What a nanobody needs to hold an EnvC-family protein

The target is a bacterial murein hydrolase activator of the EnvC family, possibly just one domain of it. Proteins of this family help switch on enzymes that cut the cell wall during division. Everything said here about structure and outcome is a structure prediction model's opinion, not a laboratory measurement.

Target sequence: GIDLTAFAGMTVHAAAPGRVLFAGTEPGRFGQLIVIDHGGGWATAYAYLGKVSVREGQQVARGADIARIGSSGEATRPTLHFELRKDNVP

The binder is a nanobody, numbered sequentially along its chain.

Starting binder sequence: QVQLVESGGGSVQPGESLRLSCQASGRDFSRFSFAWYRQAPGKQRELVARIGFFGDTSYGDSAWGRFTISRDNTRNTVYLQMTSLNVEDTAVYYCNGRGLNLSALSFTEDYWGRGTQVTVSS

Predicted starting complex, target first:
């Protein structure tokens, strides 16, 4: 994953079309968190968020507004934590 | 903890159909993707079919056009409908579930059933 320094309140956009698998609080490291399932074994995750604008089960288009930049979880300043994951399917 | 229990295996003749079921026990069934694998004697385990969190499917080469994977989130069950069976389909069929681990943001929670035998013979 990667951490991108940003300004609080900047808009976070979905990297690709998909359906929200998780939107809520991860109490350990990631704080406010969105995970989007894109199909074909692909998913993206967006952590350390401020306001979350989507809910579990919601369909999103590429570039849809899904959250605002915040400093939740382990972040100590406005930061977006981003991950792209693939199932380990042979 | 999640447990996966396969059922529906048995002996059939070539050309017949069979439906396998995989009952999942535990929480968060909707946050698992599932797959069916099979292993014939002397061969490596191979992917038969996969179904994602929201129902998207893909199939291994041996299953293409003959098998259908589905899931029923209200019954916590995954199915494999097999048609036009032939002798090469004889194997132990395993249900696999892979869950999202939110604290690690990974799909490392990997669960396997004990398998169900399918035998196709004339």
């Amino acid at each position: 994953g990667i951490d991108l320094t940003a300004f609080a309140g900047m808009t976070v956009h979905a990297a690709a079309p998909g359906r929200v698998l998780f939107a809520g609080t991860e109490p350990g490291r990631f704080g406010q968190l969105i995970v989007i399932d894109h199909g074909g074994g692909w998913a993206t995750a967006y952590a350390y968020l401020g306001k979350v604008s989507v809910r579990e089960g919601q369909q999103v288009a590429r570039g849809a507004d899904i959250a605002r930049i915040g400093s939740s979880g382990e972040a100590t300043r406005p930061t977006l934590h981003f991950e792209l994951r693939k199932d380990n399917v042979p | 903890q999640v447990q996966l229990v396969e059922s529906g295996g048995g002996s059939v003749q070539p050309g017949e159909s069979l439906r396998l079921s995989c009952q999942a026990s535990g929480r968060d069934f909707s946050r698992f993707s599932f797959a069916w694998y099979r292993q014939a004697p002397g061969k490596q385990r191979e992917l038969v079919a996969r179904i994602g969190f929201f129902g998207d499917t893909s199939y291994g080469d041996s299953a293409w056009g003959r098998f259908t994977i589905s899931r029923d989130n209200t019954r916590n069950t995954v199915y494999l409908q097999m048609t036009s069976l032939n002798v090469e389909d004889t194997a132990v069929y395993y249900c696999n579930g892979r869950g999202l681990n939110l604290s690690a943001l990974s799909f490392t929670e990997d669960y396997w059933g004990r398998g169900t035998q399918v035998t196709v013979s004339s």

What does the site offer? Mostly strands, with a greasy patch formed by target residues L21, F22, L33, V35, A43 and A45. Charges surround it: D37, E56 and E83 are acidic, R85 and K86 basic. The chain's last residues, D87 to P90, form a loop at one side. In the starting model, binder F53 and F54 in CDR2 cover L21 and D37, while L100, L102, L105 and F107 in CDR3 spread over the greasy strands. Binder R31 in CDR1 pairs with target E56. This design is the first current lead.

What happens if a greasy ring in CDR2 becomes a positive charge, F53K? The mutant is expected to be a weaker binder, and the current lead stays. In the lead, F53 lies against target L21 and D37; for K53 the model offers no dependable placement. Lysine could in principle attract D37, but the likelier reading is that losing the ring's greasy surface costs more.

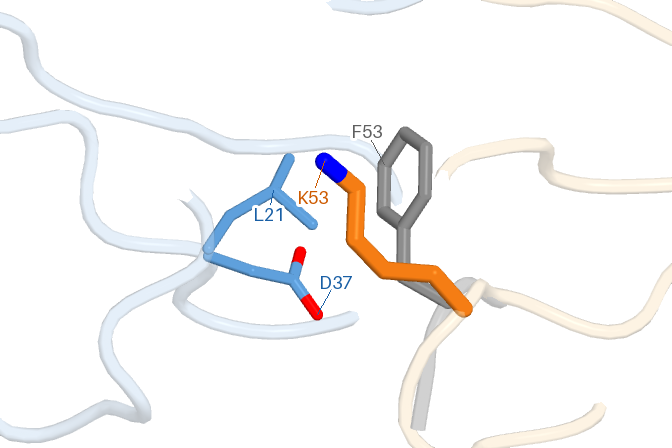
Binder F53K with the old side chain in gray, the new one in orange and target residues L21 and D37 in blue, the variant laid onto the earlier design's pose. These views use one predicted model apiece and draw its polar contacts as dashes; the description keeps to bonds found in a majority of the models.

Binder D56, also in CDR2, sits near target D37, acid beside acid. Does the neutral swap D56Q help? The calculation calls it a draw, so the current lead stays. Q56 gains a hydrogen bond to D37 but gives up the one D56's side chain makes to the backbone of G40. Binder A35 and R50 also pick up contacts with P90. Perhaps easing the repulsion is offset by the lost bond.

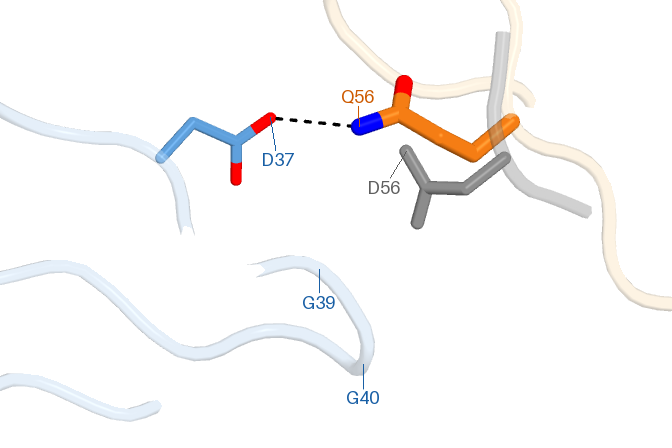
Binder D56Q beside target residues D37, G39 and G40.

Now take three swaps together: S30K in CDR1, with L105I and F107P in CDR3. What do they do as a set? The mutant ranks level with the current lead, which is kept. The whole pose shifts. L105 leaves F30, L33, A45 and E83, and I105 lies against target R29 instead; P107 loses F107's contact with A43, and K30 finds no steady partner. Binder L102 gains L33, and N101's backbone bonds to R85, which may make up for the losses. No single swap can be judged from this.

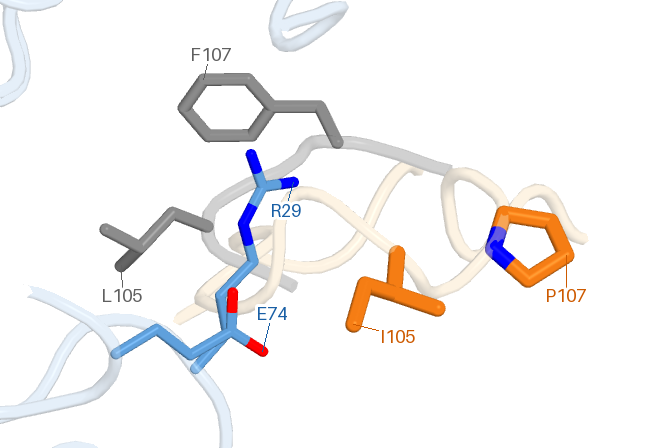
Binder L105I and F107P near target residues R29 and E74, with the old binder laid onto the new pose.

What of R50I+F54L in CDR2, joined by F107L in CDR3? This mutant is predicted to destabilize the complex, and the current lead stands. Before the change, F54 covers target R19, V20, L21 and D37, F107 touches A43, and R50 only grazes D87. Afterwards none of the three new side chains is placed with confidence. Two flat rings are lost at once, a plausible cause, but the set doesn't say which swap matters.

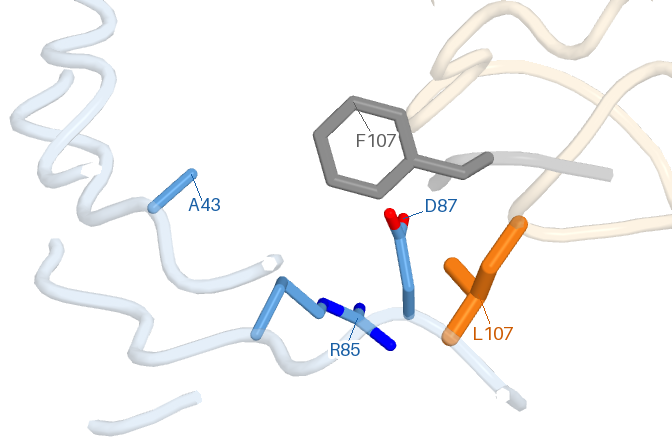
Binder F107L near target residues A43, R85 and D87, the variant laid onto the earlier design's pose.

Can position 54 take a long, charged side chain, F54R? Predicted affinity falls, and the current lead remains. F54 reaches across target R19, V20, L21 and D37, and R54 has no reliable position there. Although D37 might welcome a positive charge, R19 is positive too, and the greasy contact with V20 and L21 is probably missed.

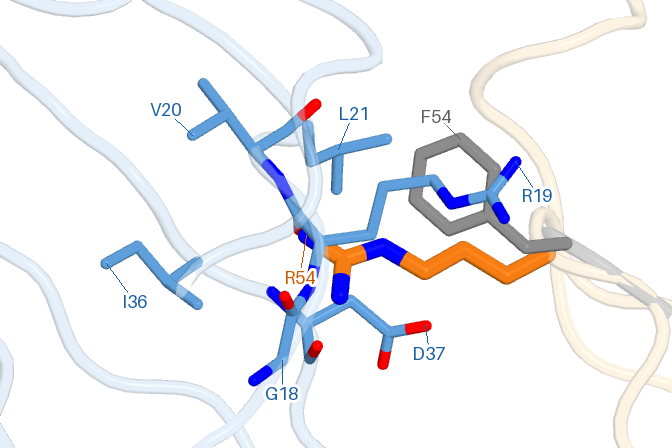
Binder F54R near target residues G18, R19, V20, L21, I36 and D37, the variant laid onto the earlier design's pose.

Then what if position 54 stays greasy but loses its ring, F54L alone? The mutant is disfavored by the calculation, and the current lead is unchanged. The same four target contacts are at stake, and L54 isn't confidently placed on them. Since leucine is greasy too, the inference is that this spot wants a broad aromatic ring.

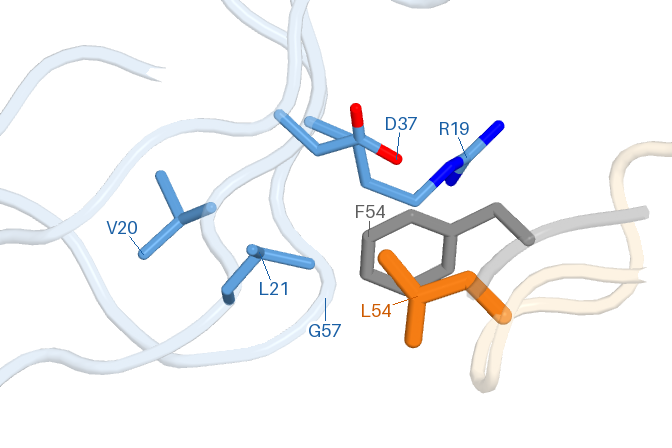
Binder F54L near target residues R19, V20, L21, D37 and G57.

Binder S30 in CDR1 does little more than brush target L21. What does S30R bring? It is expected to be a stronger binder, and it becomes the current lead. R30 forms a salt bridge with target E56, and binder R98 now touches V89. Opposite charges meeting at the edge of the site are the likely reason.

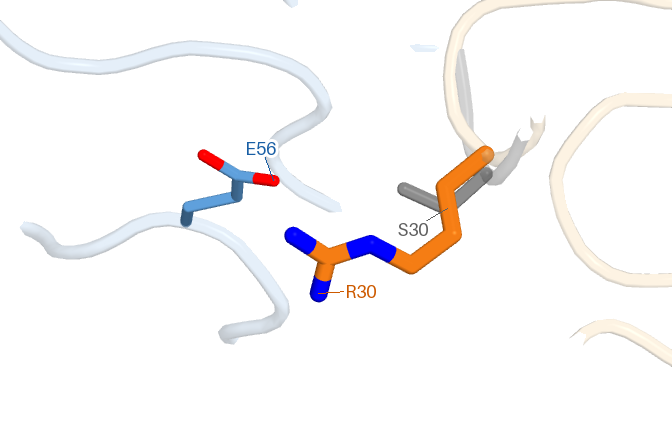
Binder S30R beside target residue E56.

On this new lead, what do three leucines do together, F53L+F54L+F107L? The mutant ranks far worse, so the S30R lead is kept. In that lead F53 touches L21, D37 and N88, F54 covers R19, V20, L21 and D37, and F107 meets A43, R85, D87 and N88. None of the leucines gets a trustworthy placement. Losing three rings plausibly strips away much of the contact surface, and F54L has already looked costly alone.

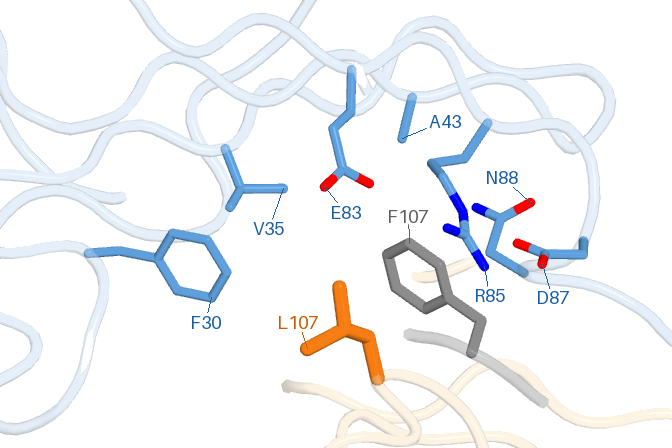
Binder F107L near target residues F30, V35, A43, E83, R85, D87 and N88, the variant laid onto the earlier design's pose.

Suppose position 54 keeps its ring and gains a hydroxyl, F54Y. Is that any different? Predicted affinity holds steady, and the current lead stays. Y54 keeps all four target contacts and adds a side-chain hydrogen bond to the backbone of V20. Binder S33 and F107 gain contacts with D87 and K86, while R50 loses V89. The retained ring fits the even result; why the extra bond brings no gain is unclear.

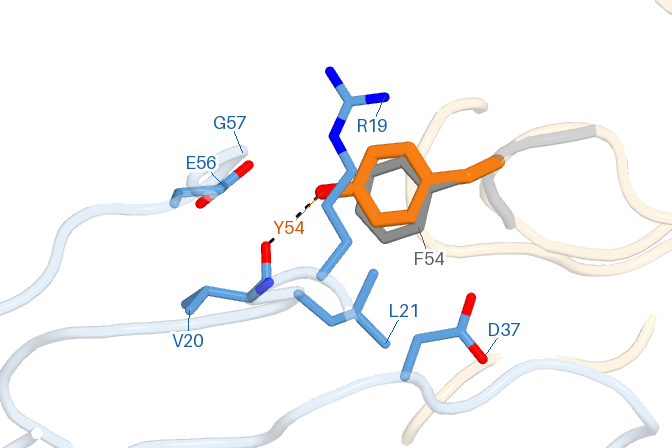
Binder F54Y near target residues R19, V20, L21, D37, E56 and G57.

What about R31K in CDR1 with F53M+D56T in CDR2? The calculation strongly disfavors this mutant, and the current lead holds. R31 pairs with E56 and touches F22, F53 covers L21, D37 and N88, and D56 bonds to the backbone of G40. All three replacements lack a confident position. The loss of F53's ring may contribute, but the swaps can't be separated.

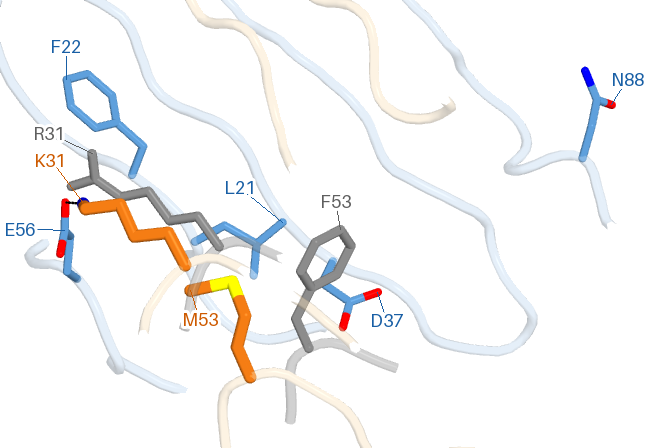
Binder R31K and F53M near target residues L21, F22, D37, E56 and N88.

Can CDR1 take a large ring at position 33, S33F? The mutant is predicted to destabilize the complex, and the current lead stays. The small S33 makes a side-chain hydrogen bond to the backbone of N88, which phenylalanine can't make, and F33 has no settled place in the model. Lost polarity, added bulk or both could be to blame.

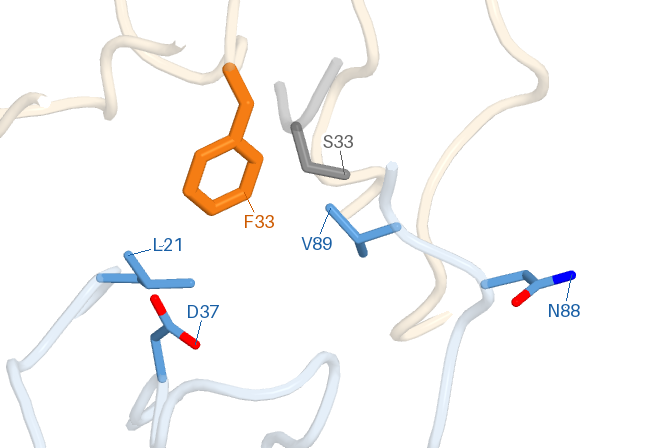
Binder S33F near target residues L21, D37, N88 and V89.

Binder L105 in CDR3 sits among target F30, L33, A45 and E83. Would a slightly smaller greasy side chain do, L105V? It ranks worse, leaving the lead as it is. V105 has no confident pose over those residues. Valine is shorter than leucine, so it may fill the greasy patch less fully.

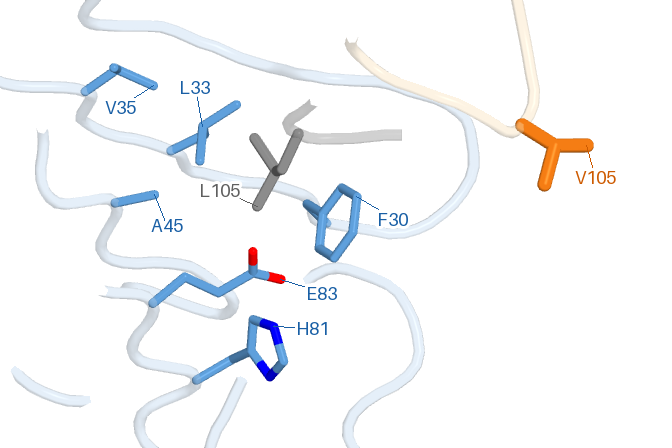
Binder L105V near target residues F30, L33, V35, A45, H81 and E83, the variant laid onto the earlier design's pose.

Elsewhere in CDR3, L100 touches target L21 and V35. What does a ring do there, L100F? Predicted affinity rises sharply, and S30R+L100F is now the current lead. F100 keeps both contacts and adds A43 and R85. Nearby, binder L102 gains L33, S106 gains R85 and F107 gains K86. The larger aromatic surface is the probable source of the gain.

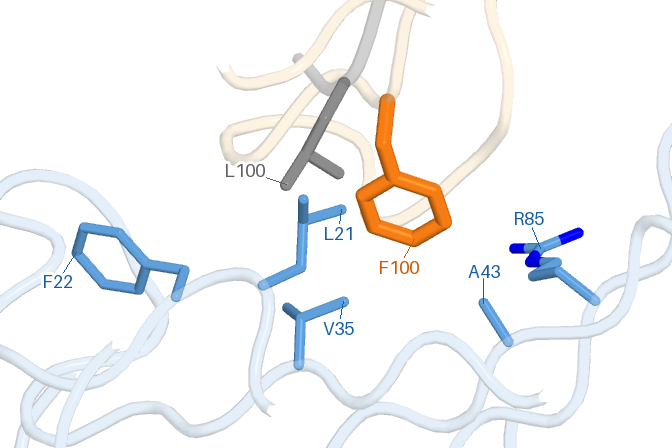
Binder L100F near target residues L21, F22, V35, A43 and R85.

Next, R30D in CDR1, R50G in CDR2 and A104S in CDR3: how does this trio fare? It is expected to be a weaker binder, and the current lead is kept. D30 puts a negative charge near the negative E56. G50 drops R50's contact with V89 and its side-chain hydrogen bond to the backbone of P90, while S104 changes little. Repulsion and the lost arginine are both reasonable suspects.

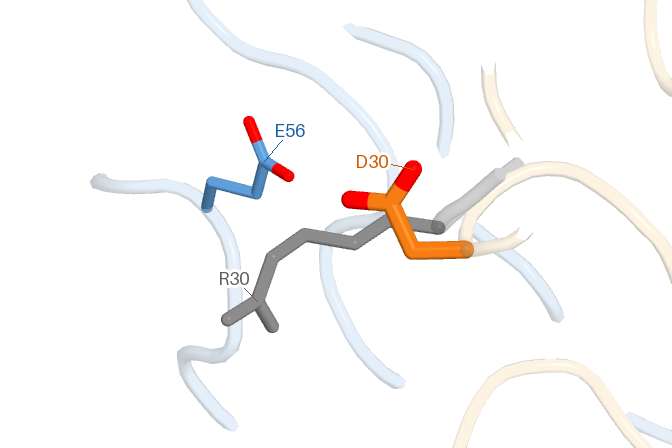
Binder R30D beside target residue E56.

And S33I in CDR1 with R98K+A104T in CDR3? This mutant is favored by the calculation, and all three swaps join the current lead. I33 now touches target D87, where S33 had no steady contact. K98 trades R98's contact with D87 for a side-chain hydrogen bond to the backbone of N88, and T104 only grazes F30 and R85. Binder D110 and W112 also reach P90. Fuller contact with the target's end loop may explain the gain, but credit belongs to the set.

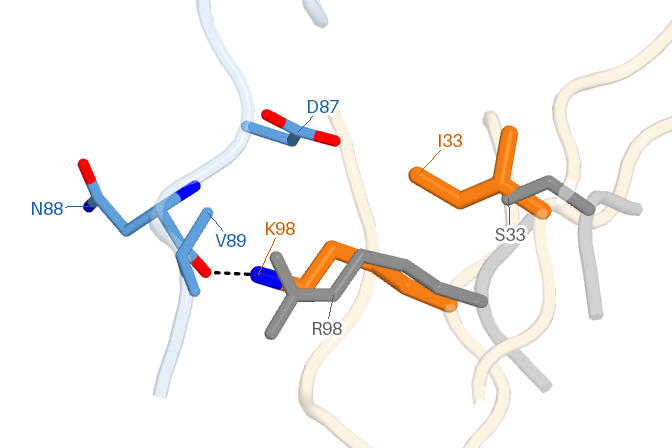
Binder R98K and S33I near target residues D87, N88 and V89.

Back at position 105, what does a negative charge do, L105E? The mutant ranks far worse, and the current lead stays. L105 touches F30, L33, A45 and E83, and its backbone bonds to R85; E105 isn't placed with any confidence. An acid among greasy residues, close to the acidic E83, is a poor match on simple grounds.

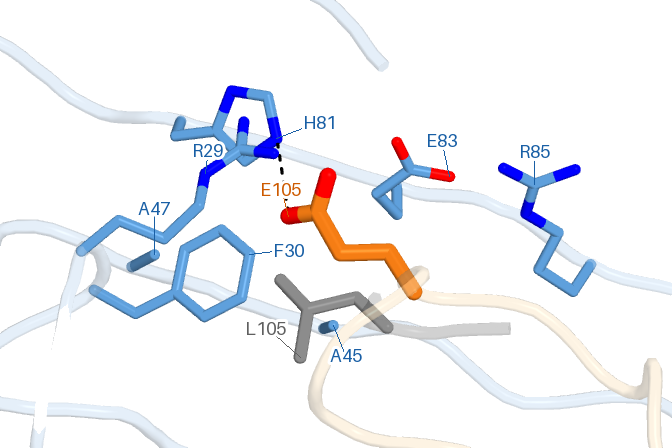
Binder L105E near target residues R29, F30, A45, A47, H81, E83 and R85.

If E83 is acidic, does the opposite charge suit, L105K? Predicted affinity drops steeply again, and the lead is unchanged. Yet K105 keeps F30, L33, A45 and the backbone bond to R85, and touches H81. No salt bridge to E83 appears. The contacts alone don't account for so large a fall; the cost of burying a charge in greasy surroundings is one possible reason.

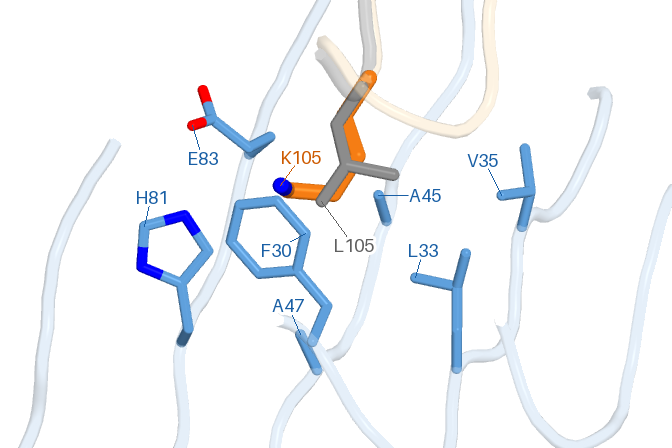
Binder L105K near target residues F30, L33, V35, A45, A47, H81 and E83.

So which design ends up in front? It is the one carrying S30R, L100F, S33I, R98K and A104T, and it is predicted to be a far stronger binder than the start.

Final binder sequence: QVQLVESGGGSVQPGESLRLSCQASGRDFRRFIFAWYRQAPGKQRELVARIGFFGDTSYGDSAWGRFTISRDNTRNTVYLQMTSLNVEDTAVYYCNGKGFNLSTLSFTEDYWGRGTQVTVSS

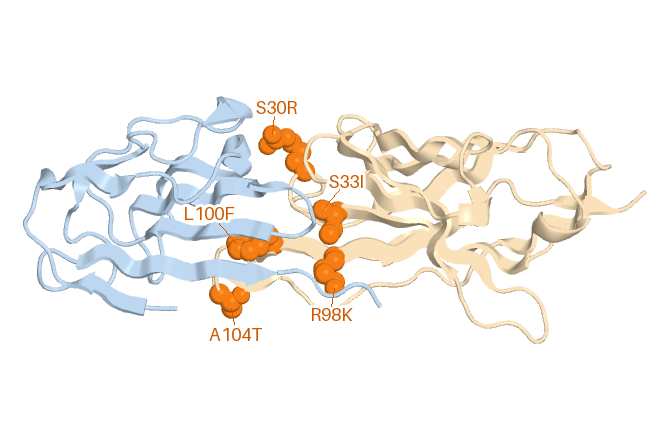
The whole final complex, with the target in pale blue, the binder in pale orange and the side chains that differ from the start as orange spheres.

What, then, does this target want from a binder? The predictions favor greasy side chains over its central strands. Binder position 54 needs an aromatic ring: phenylalanine and tyrosine rank level, while leucine and arginine each lose alone. Position 53 also seems to prefer phenylalanine, with lysine worse alone and leucine or methionine failing only in company. Position 100 gains clearly from phenylalanine over leucine. Position 105 favors leucine: valine is worse and either charge much worse, though isoleucine breaks even in a set that shifts the pose.

At the edges, charge should be matched to the target. Arginine at position 30 suits E56; aspartate there appears in a losing set, and lysine made no steady contact in a neutral one. By the end loop, isoleucine at 33 and lysine at 98 belong to a winning set, so their separate worth is unknown, while phenylalanine at 33 is disfavored alone. Arginine at 50, which pairs with D87 in the final model, looks worth keeping, since both sets that replace it rank worse, though other swaps came with it. At 56, aspartate and glutamine rank alike. Above all, avoid placing charge in the greasy center, or trading away the ring at position 54.